Target: an ester cyclase from unclassified Deltaproteobacteria, possibly one domain of a longer protein.

Target sequence: MTERREDMELEKNKAIARRYNQIWSKGDLSIIDELASPEITVYFPAMPKVIKGIAALKEYFRRYPSLFGDGDIKVEEEIAEGDKVVLRWSFSFTHLGALGIPATGKRLKWTGISIYHIVGDKVADERGEEDYYGAFRDLGLLPKPSTQ

Starting binder, a 76-residue minibinder: GKKDKDDDDKDKEKEYEKIVQAIMQVAMQIMQVDFMMLQMPDDDDGKKEDLDMLKKIKQQLMKKLQELQKEAKKLQ

The two are predicted to dock like this:
Amino acid sequence: MTERREDMELEKNKAIARRYNQIWSKGDLSIIDELASPEITVYFPAMPKVIKGIAALKEYFRRYPSLFGDGDIKVEEEIAEGDKVVLRWSFSFTHLGALGIPATGKRLKWTGISIYHIVGDKVADERGEEDYYGAFRDLGLLPKPSTQ
Amino acid sequence: GKKDKDDDDKDKEKEYEKIVQAIMQVAMQIMQVDFMMLQMPDDDDGKKEDLDMLKKIKQQLMKKLQELQKEAKKLQ
Repeated sequence: MTERREDMELEKNKAIARRYNQIWSKGDLSIIDELASPEITVYFPAMPKVIKGIAALKEYFRRYPSLFGDGDIKVEEEIAEGDKVVLRWSFSFTHLGALGIPATGKRLKWTGISIYHIVGDKVADERGEEDYYGAFRDLGLLPKPSTQ
Repeated sequence: GKKDKDDDDKDKEKEYEKIVQAIMQVAMQIMQVDFMMLQMPDDDDGKKEDLDMLKKIKQQLMKKLQELQKEAKKLQ
């Protein structure tokens, strides 16, 4: 009984994180209103500052597509334990001018892992790690490997 | 006299790998500037100066990236 209840809670937490994660795909700000805690924090190492609060998160989300168009997140794996959910994901997007390169319109992809802290059926924070190598390579920034 | 070809090839491979790592680092720095610009508030006079400085830093990093890319091509 207790283990069954814990499993149901973990599945609920996974569903919350999975649905919240779609903010990067669909541009649906209502997800933020529904699933983000008022004091939410979001941080990835490339960010200069932690995003704090719903207003800041909505503003960042509004501006993000100016560089990364038509974002599409695909969840590859889900792991939950306690009040934490880990999602391993891939993010594809249209290049609209990131890295100082004029918009190419190329479809690019990078990958990452996000850790979500779920409190009161809302996302309290998201922290993660990202790997940009594939996007840099496919944008042509990296030289080709030696042929022989 | 003639240099050992195997030693020359190993030296070029090491230099190439160092340049590739430098390219990765500079590209990451440029992306960090992009994210910094995304987090800046809407413009006012003080923020205009900060934005202009970030644009200049980005231009310098892009020039460095291009120089590294040229050096990598010389070794291919």

Every structure, contact and change in binding below was computed by a structure prediction model; nothing was measured at the bench.

Looked at A27E + F35W + Q69L today. A27 and F35 sat on the binder's first helix, A27 against target F136 and F35 against target A46 and F68. Q69, on the second helix, used its side chain to hydrogen-bond the backbone of target L141. Predicted call: reduces binding, so the starting design remained the current lead. L69 still lay against L141 but could not make the hydrogen bond, which may be part of the cost. E27 stayed beside F136, and W35 moved to target M47, P48, I51 and Y60. The three substitutions can't be separated.

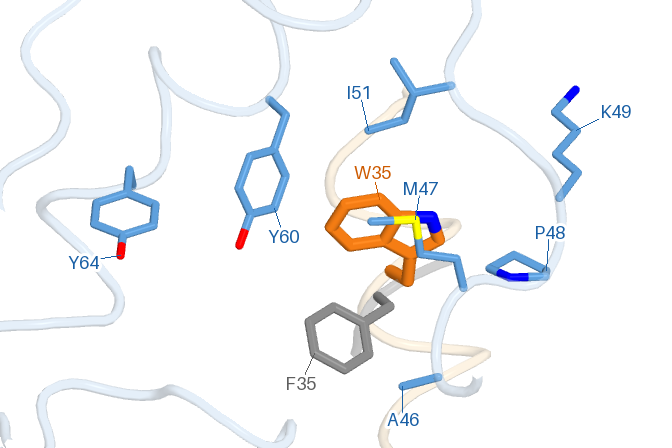
Close-up of F35W, with the old side chain gray, the new one orange and target residues A46, M47, P48, K49, I51, Y60 and Y64 blue. In every panel, a dashed line is a polar contact in that particular model; only those that persist from model to model count as bonds in the text.

The next step was Y16H + D42A. Y16, early in the first helix, rested on target P143 and hydrogen-bonded the backbone of target K144. D42, in the loop between the helices, lay near target E59, acid facing acid. Consequence of the pair: predicted binding was preserved, and the current lead stayed as it was. H16 kept the P143 contact and the hydrogen bond to K144, and added target P145. A42 made only slight contact with E59 and R63. Histidine is also aromatic and can hydrogen-bond, which probably explains how it stood in for tyrosine.

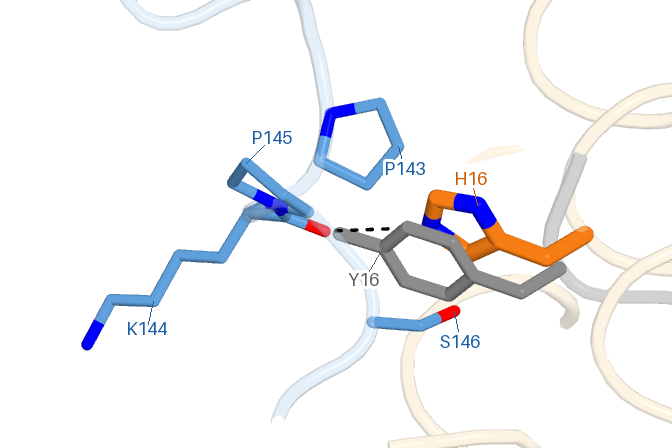
Close-up of Y16H, with target residues P143, K144, P145 and S146.

Next came M37A + L38Y + K58Q. M37 and L38, near the end of the first helix, both had backbone hydrogen bonds to target R63, and the L38 side chain also lay among target Y60, R63, Y64 and L67. K58, on the second helix, grazed the loop at target G97, L99 and G100. Modelled in complex with the target, this variant was seemingly a weaker binder, and the current lead stood. Y38 kept its backbone bond but touched only R63 and L67, while A37 lost its own bond to R63. Q58 settled on G100. Tyrosine's larger, partly polar side chain was probably a poorer fit for leucine's place.

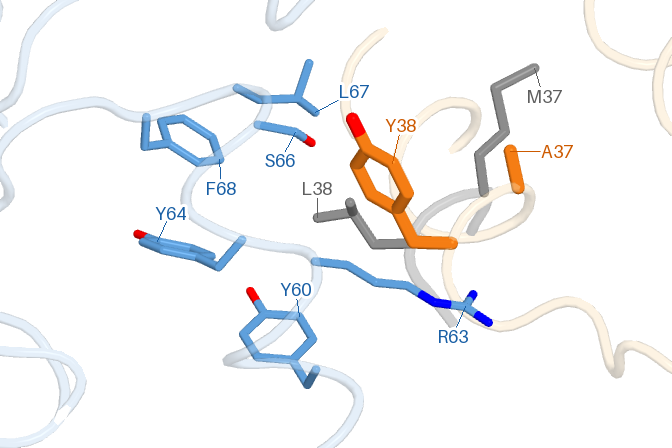
Close-up of L38Y and M37A, with target residues Y60, R63, Y64, S66, L67 and F68.

Looked at D34E + Q69S + Q76M today. D34, on the first helix, touched target L67 and hydrogen-bonded the backbone of target L99. Q69 held the backbone of L141, and Q76, at the binder's far end, held that of K144. Predicted call: reduces binding; no change to the current lead. E34 kept the bond to L99 and gained one to G100, so position 34 offers no obvious explanation. S69 scarcely reached L141, and M76 traded its hydrogen bond for contact with P143. Serine's short side chain probably could not span the gap that glutamine had bridged.

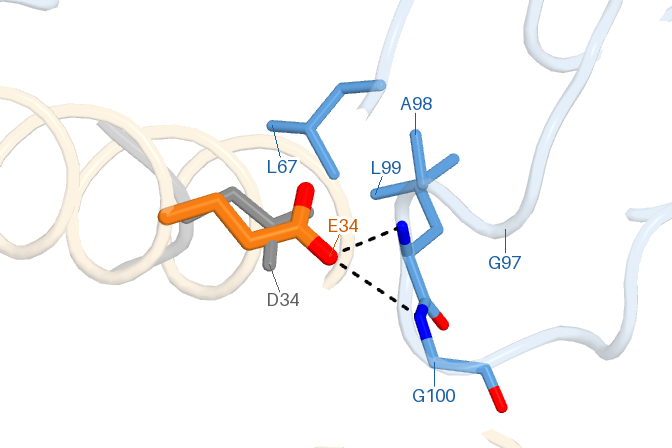
Close-up of D34E, with target residues L67, G97, A98, L99 and G100.

The following step was I23N + D34L + M40G. I23, on the first helix, sat against target L142 and P143; D34 had its contacts with L67 and L99; M40, in the loop, gave a backbone hydrogen bond to R63. Consequence of the three together: predicted binding was greatly weakened, and the current lead was kept. The model did not settle on a trustworthy placement for this variant, so its new contacts can't be read. One plausible factor is N23, a polar side chain put where an oily one had faced leucine and proline.

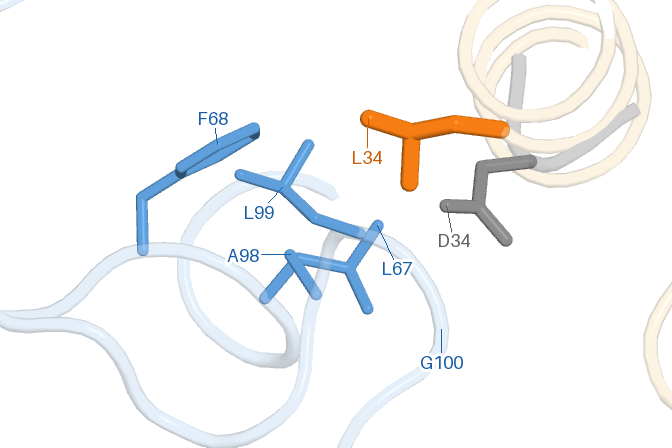
Close-up of D34L, with target residues L67, F68, A98, L99 and G100.

Next came Q32F + D34N + M36I, all on the first helix. Q32 touched target A46, M36 touched target P48, and D34 was paired with the backbone of L99 as before. Modelled with the target, the variant was seemingly a much weaker binder, and the current lead carried on. F32 and I36 kept their old partners. N34 did not: it lost both L67 and the hydrogen bond to L99, and lay on G100 instead. Losing the acid's negative charge may have cost that anchor, though the other two substitutions could share the blame.

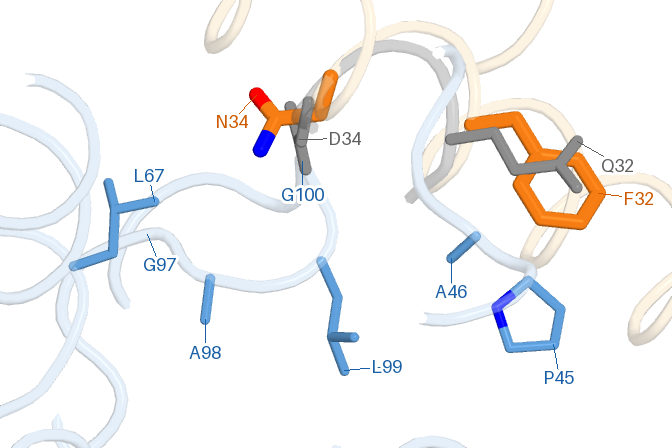
Close-up of D34N and Q32F, with target residues P45, A46, L67, G97, A98, L99 and G100.

Looked at L38A + K58W + L65E today. L38 filled the space among target Y60, R63, Y64 and L67; K58 skimmed the G97 to G100 loop; L65, on the second helix, just reached target L141. Predicted call: reduces binding by a wide margin, leaving the current lead in place. Again no dependable placement came back, so there are no new contacts to compare. Alanine is much smaller than leucine and probably left the space around R63 and L67 poorly filled, but the step does not isolate it.

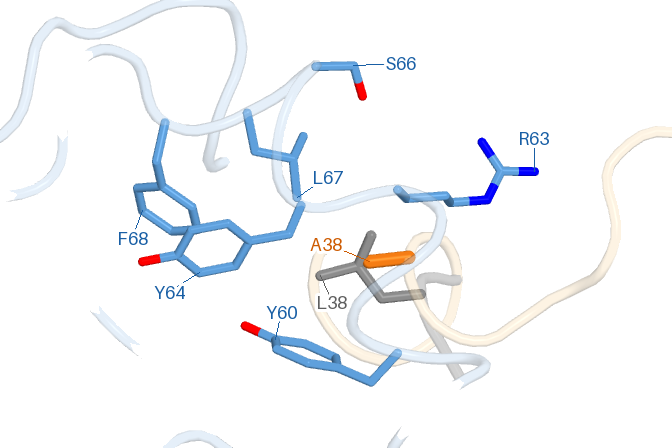
Close-up of L38A, with target residues Y60, R63, Y64, S66, L67 and F68.

The next step was I23F + Q39D + K58P. I23 sat on L142 and P143. Q39, near the end of the first helix, touched target P48, K49 and Y60 and hydrogen-bonded the backbone of K49. K58 lay lightly against the glycine-containing loop. Consequence of the three: predicted binding was weakened, and the current lead was unchanged. D39 formed a salt bridge with K49 in place of the hydrogen bond, but lost Y60. F23 reached more of the target, adding F136 and L141, while its neighbors V20 and M24 gave up contacts. The bulkier ring may have crowded them out.

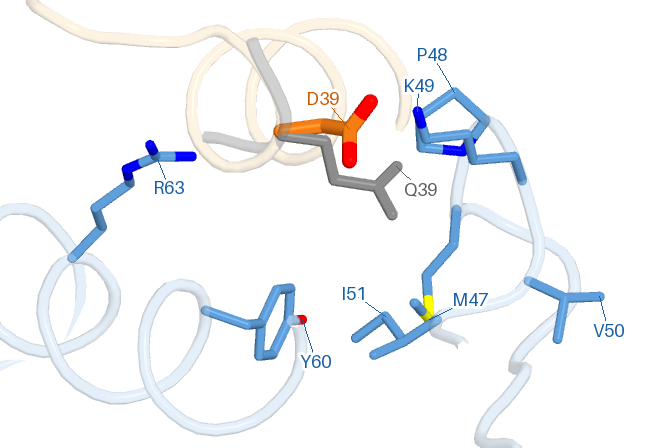
Close-up of Q39D, with target residues M47, P48, K49, V50, I51, Y60 and R63.

Next, A27W + M36V. A27 was the small residue against target F136, and M36 rested on P48. Modelled in the complex, this variant was seemingly a far weaker binder, so the current lead held. That came despite a busier position 27: W27 touched L99, I101, F136 and L141, and hydrogen-bonded the backbone of L141. V36 stayed on P48. Elsewhere I23 lost L142, M24 lost Y133 and F35 lost F68. Tryptophan was probably too large for alanine's place, pushing better contacts aside.

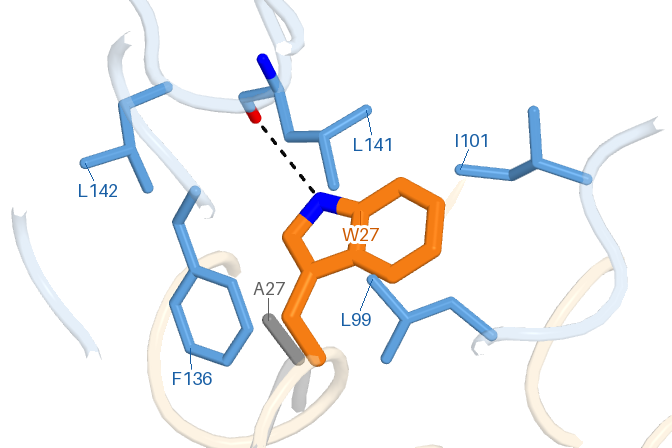
Close-up of A27W, with target residues L99, I101, F136, L141 and L142.

Looked at M24F + I30M + D34E today, all on the first helix. M24 sat among target Y133, F136 and L142, I30 sat on L99, and D34 held L67 and the backbone of L99. Predicted call: does nothing to binding, and the current lead was retained. F24 and M30 kept the same partners as the residues they replaced. E34 kept the L99 hydrogen bond and again added one to G100. Each replacement preserved the character of the original, oily for oily and acid for acid, which probably accounts for the even result.

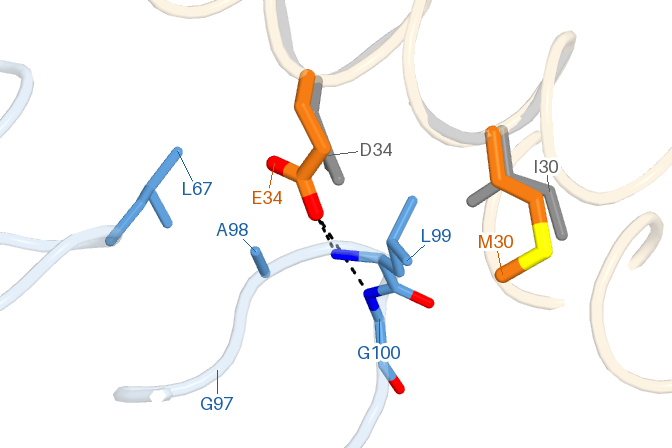
Close-up of D34E and I30M, with target residues L67, G97, A98, L99 and G100.

The step after that was I23V + L38P + Q76E. I23 covered L142 and P143, L38 filled its place by R63, and Q76 hydrogen-bonded the backbone of K144. Consequence of the set: predicted binding was weakened, and the current lead stayed put. P38 had no lasting contact with the target, and the nearby bonds from Q39 to K49 and from M40 to R63 went too. V23 kept only L142, and E76 just brushed K144 and S146. Proline lacks the backbone hydrogen that helices rely on, so it may have disturbed this end of the helix.

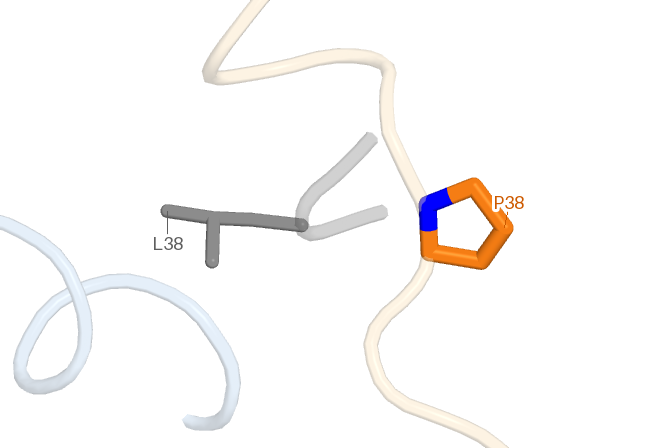
Close-up of L38P, with the old binder laid onto the new pose and no target residue near enough to be drawn.

Next came Q32R + F35I. Q32 touched only target A46, and F35 touched A46 and F68. Modelled with the target, the variant was seemingly a stronger binder, and it became the current lead, with both substitutions carried forward. R32 hydrogen-bonded the backbone of target P45 and lay on A46 and P48. I35 covered A46, M47 and P48. Some contacts were lost elsewhere, including D34 with L67 and L38 with Y60. Arginine's long, polar side chain probably helped by reaching the P45 backbone, but the pair was never split.

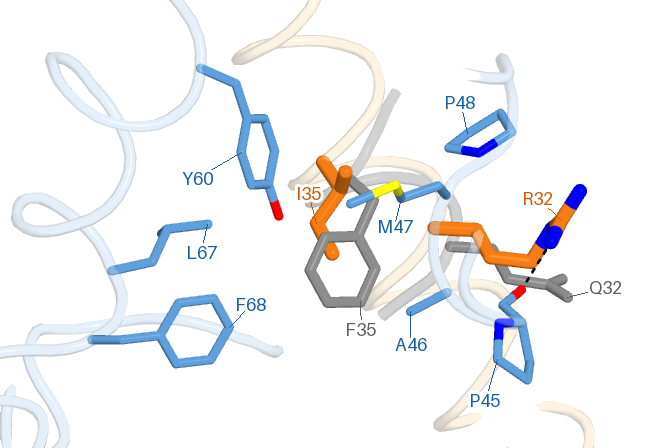
Close-up of F35I and Q32R, with target residues P45, A46, M47, P48, Y60, L67 and F68.

Looked at M24S + M37R today. In the current lead M24 still sat among Y133, F136 and L142, while M37 only grazed R63. Predicted call: reduces binding, so the lead with R32 and I35 was kept. S24 hardly met F136 or L142 and lost Y133. R37 touched R63 no more than methionine had. Serine is small and polar, probably a poor filler for a space lined by large, mostly oily residues.

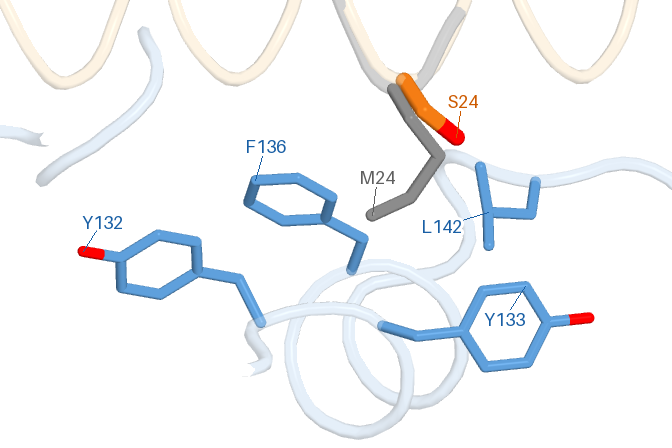
Close-up of M24S, with target residues Y132, Y133, F136 and L142.

The next step was M24V + A27I + I30F. M24 had the three partners just described, A27 faced F136, and I30 lay on L99. Consequence of the three: predicted binding was weakened, and the current lead was not replaced. V24 kept only a faint touch on L142. I27 reached L99, F136 and L141, and F30 added G100 to L99. Valine is oily but shorter than methionine, so lost reach at position 24 is a likely contributor.

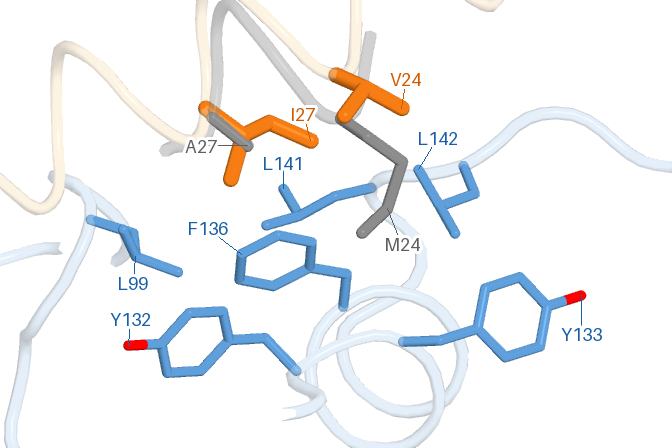
Close-up of A27I and M24V, with target residues L99, Y132, Y133, F136, L141 and L142.

Next, A27N + Q39L + M62E. A27 faced F136; Q39 hydrogen-bonded the backbone of K49 and touched K49 and Y60; M62, on the second helix, rested on target G100. Modelled in the complex, this variant was seemingly a much weaker binder, and the current lead remained. N27 touched F136 and L141 and hydrogen-bonded the L141 backbone. L39 kept only Y60, and E62 barely met G100. Leucine's side chain cannot hydrogen-bond, so the lost hold on K49 may be one cause among several.

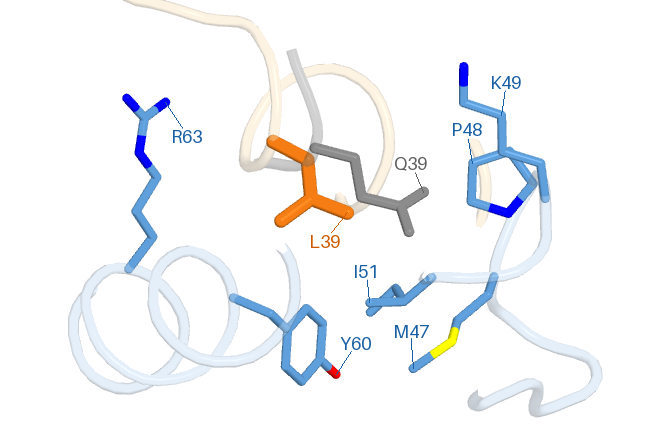
Close-up of Q39L, with target residues M47, P48, K49, I51, Y60 and R63.

Looked at I23M + M24F + M31L today. I23 covered L142 and P143, M24 covered Y133, F136 and L142, and M31, in the middle of the first helix, touched target A46, W110, Y132 and F136. Predicted call: enhances binding. All three substitutions went into the new current lead. M23 and F24 kept their predecessors' partners, while L31 kept all of its own and added F68 and L99. Leucine's compact, oily side chain probably suits this mostly oily surrounding, but the gain can't be assigned to any one of the three.

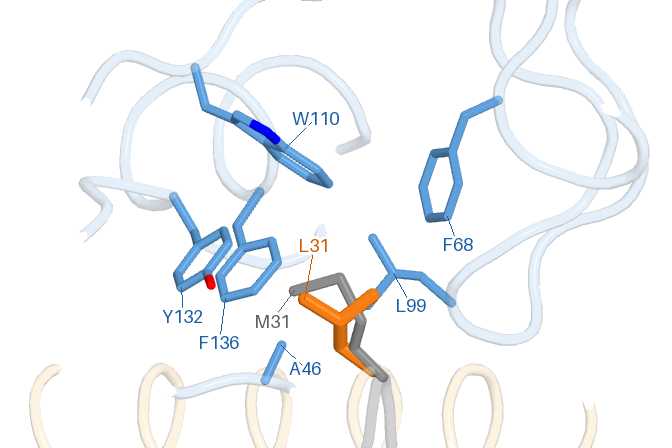
Close-up of M31L, with target residues A46, F68, L99, W110, Y132 and F136.

The following step was K2Y + K3D + E67K. K2 and K3, near the binder's start, and E67, on the second helix, had no lasting contact with the target. Consequence of the three: predicted binding was preserved, and the current lead did not change. None of the new residues found a partner either. Distance from the target probably explains why even reversed charges made no difference.

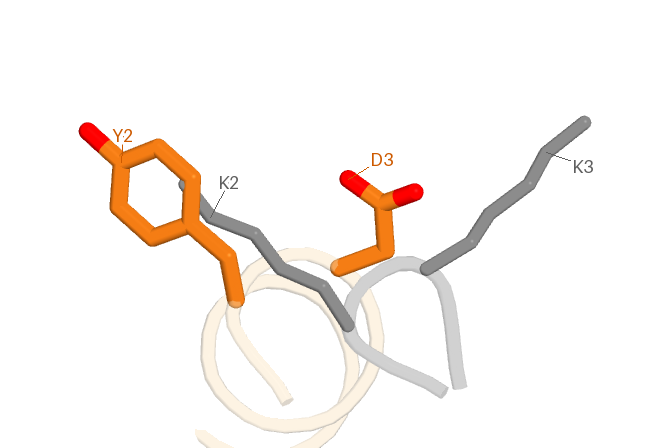
Close-up of K2Y and K3D, with no target residue near enough to be drawn.

Next came Y16W + M23G + L38M. Y16 rested on P143, M23 on L142 and P143, and L38 on Y60, R63, Y64 and L67 with its backbone bond to R63. Modelled with the target, the variant was seemingly a weaker binder, and the current lead stood. W16 moved to K144, P145 and S146, with a hydrogen bond to the K144 backbone. M38 kept everything but Y64. G23 scarcely touched L142; with no side chain to offer, glycine probably left that patch uncovered.

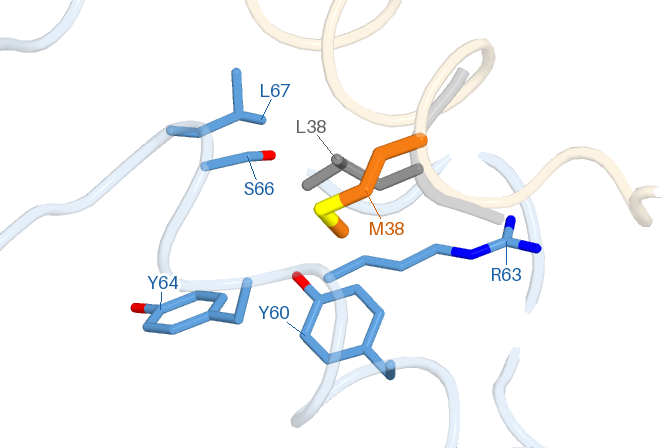
Close-up of L38M, with target residues Y60, R63, Y64, S66 and L67.

The best design overall was therefore the lead carrying I23M + M24F + M31L + Q32R + F35I, predicted to bind far better than the starting binder.

Final sequence: GKKDKDDDDKDKEKEYEKIVQAMFQVAMQILRVDIMMLQMPDDDDGKKEDLDMLKKIKQQLMKKLQELQKEAKKLQ

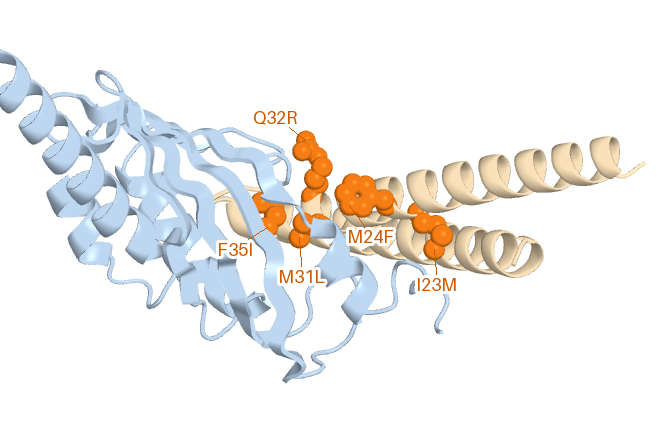
The whole final complex, with the target pale blue, the binder pale orange and the side chains that differ from the start shown as orange spheres.

What the predictions favor for this target is a first helix that carries most of the interface. Its oily face wants side chains with reach: methionine or phenylalanine at 24, where serine and valine came with losses, and isoleucine or methionine at 23, where asparagine, valine, phenylalanine and glycine did. Leucine at 31 belongs to the best design. Position 27 seems to want to stay small, since glutamate, tryptophan, isoleucine and asparagine all arrived in weaker variants, though never alone.

Leucine is the safest choice at 38, beside target R63; tyrosine, alanine, proline and methionine all appeared in weaker variants. An acid belongs at 34, where aspartate or glutamate can hold the L99 backbone. Glutamine suits 39 and 69, where it holds the backbones of K49 and L141. Arginine at 32 and isoleucine at 35 are favored as a pair.

Things to avoid are polar or missing side chains facing L142 and P143, proline near the end of the first helix, and extra bulk at 27, even when it brings more contacts. All of these substitutions were tried in company, so each lesson is a lean rather than a proof.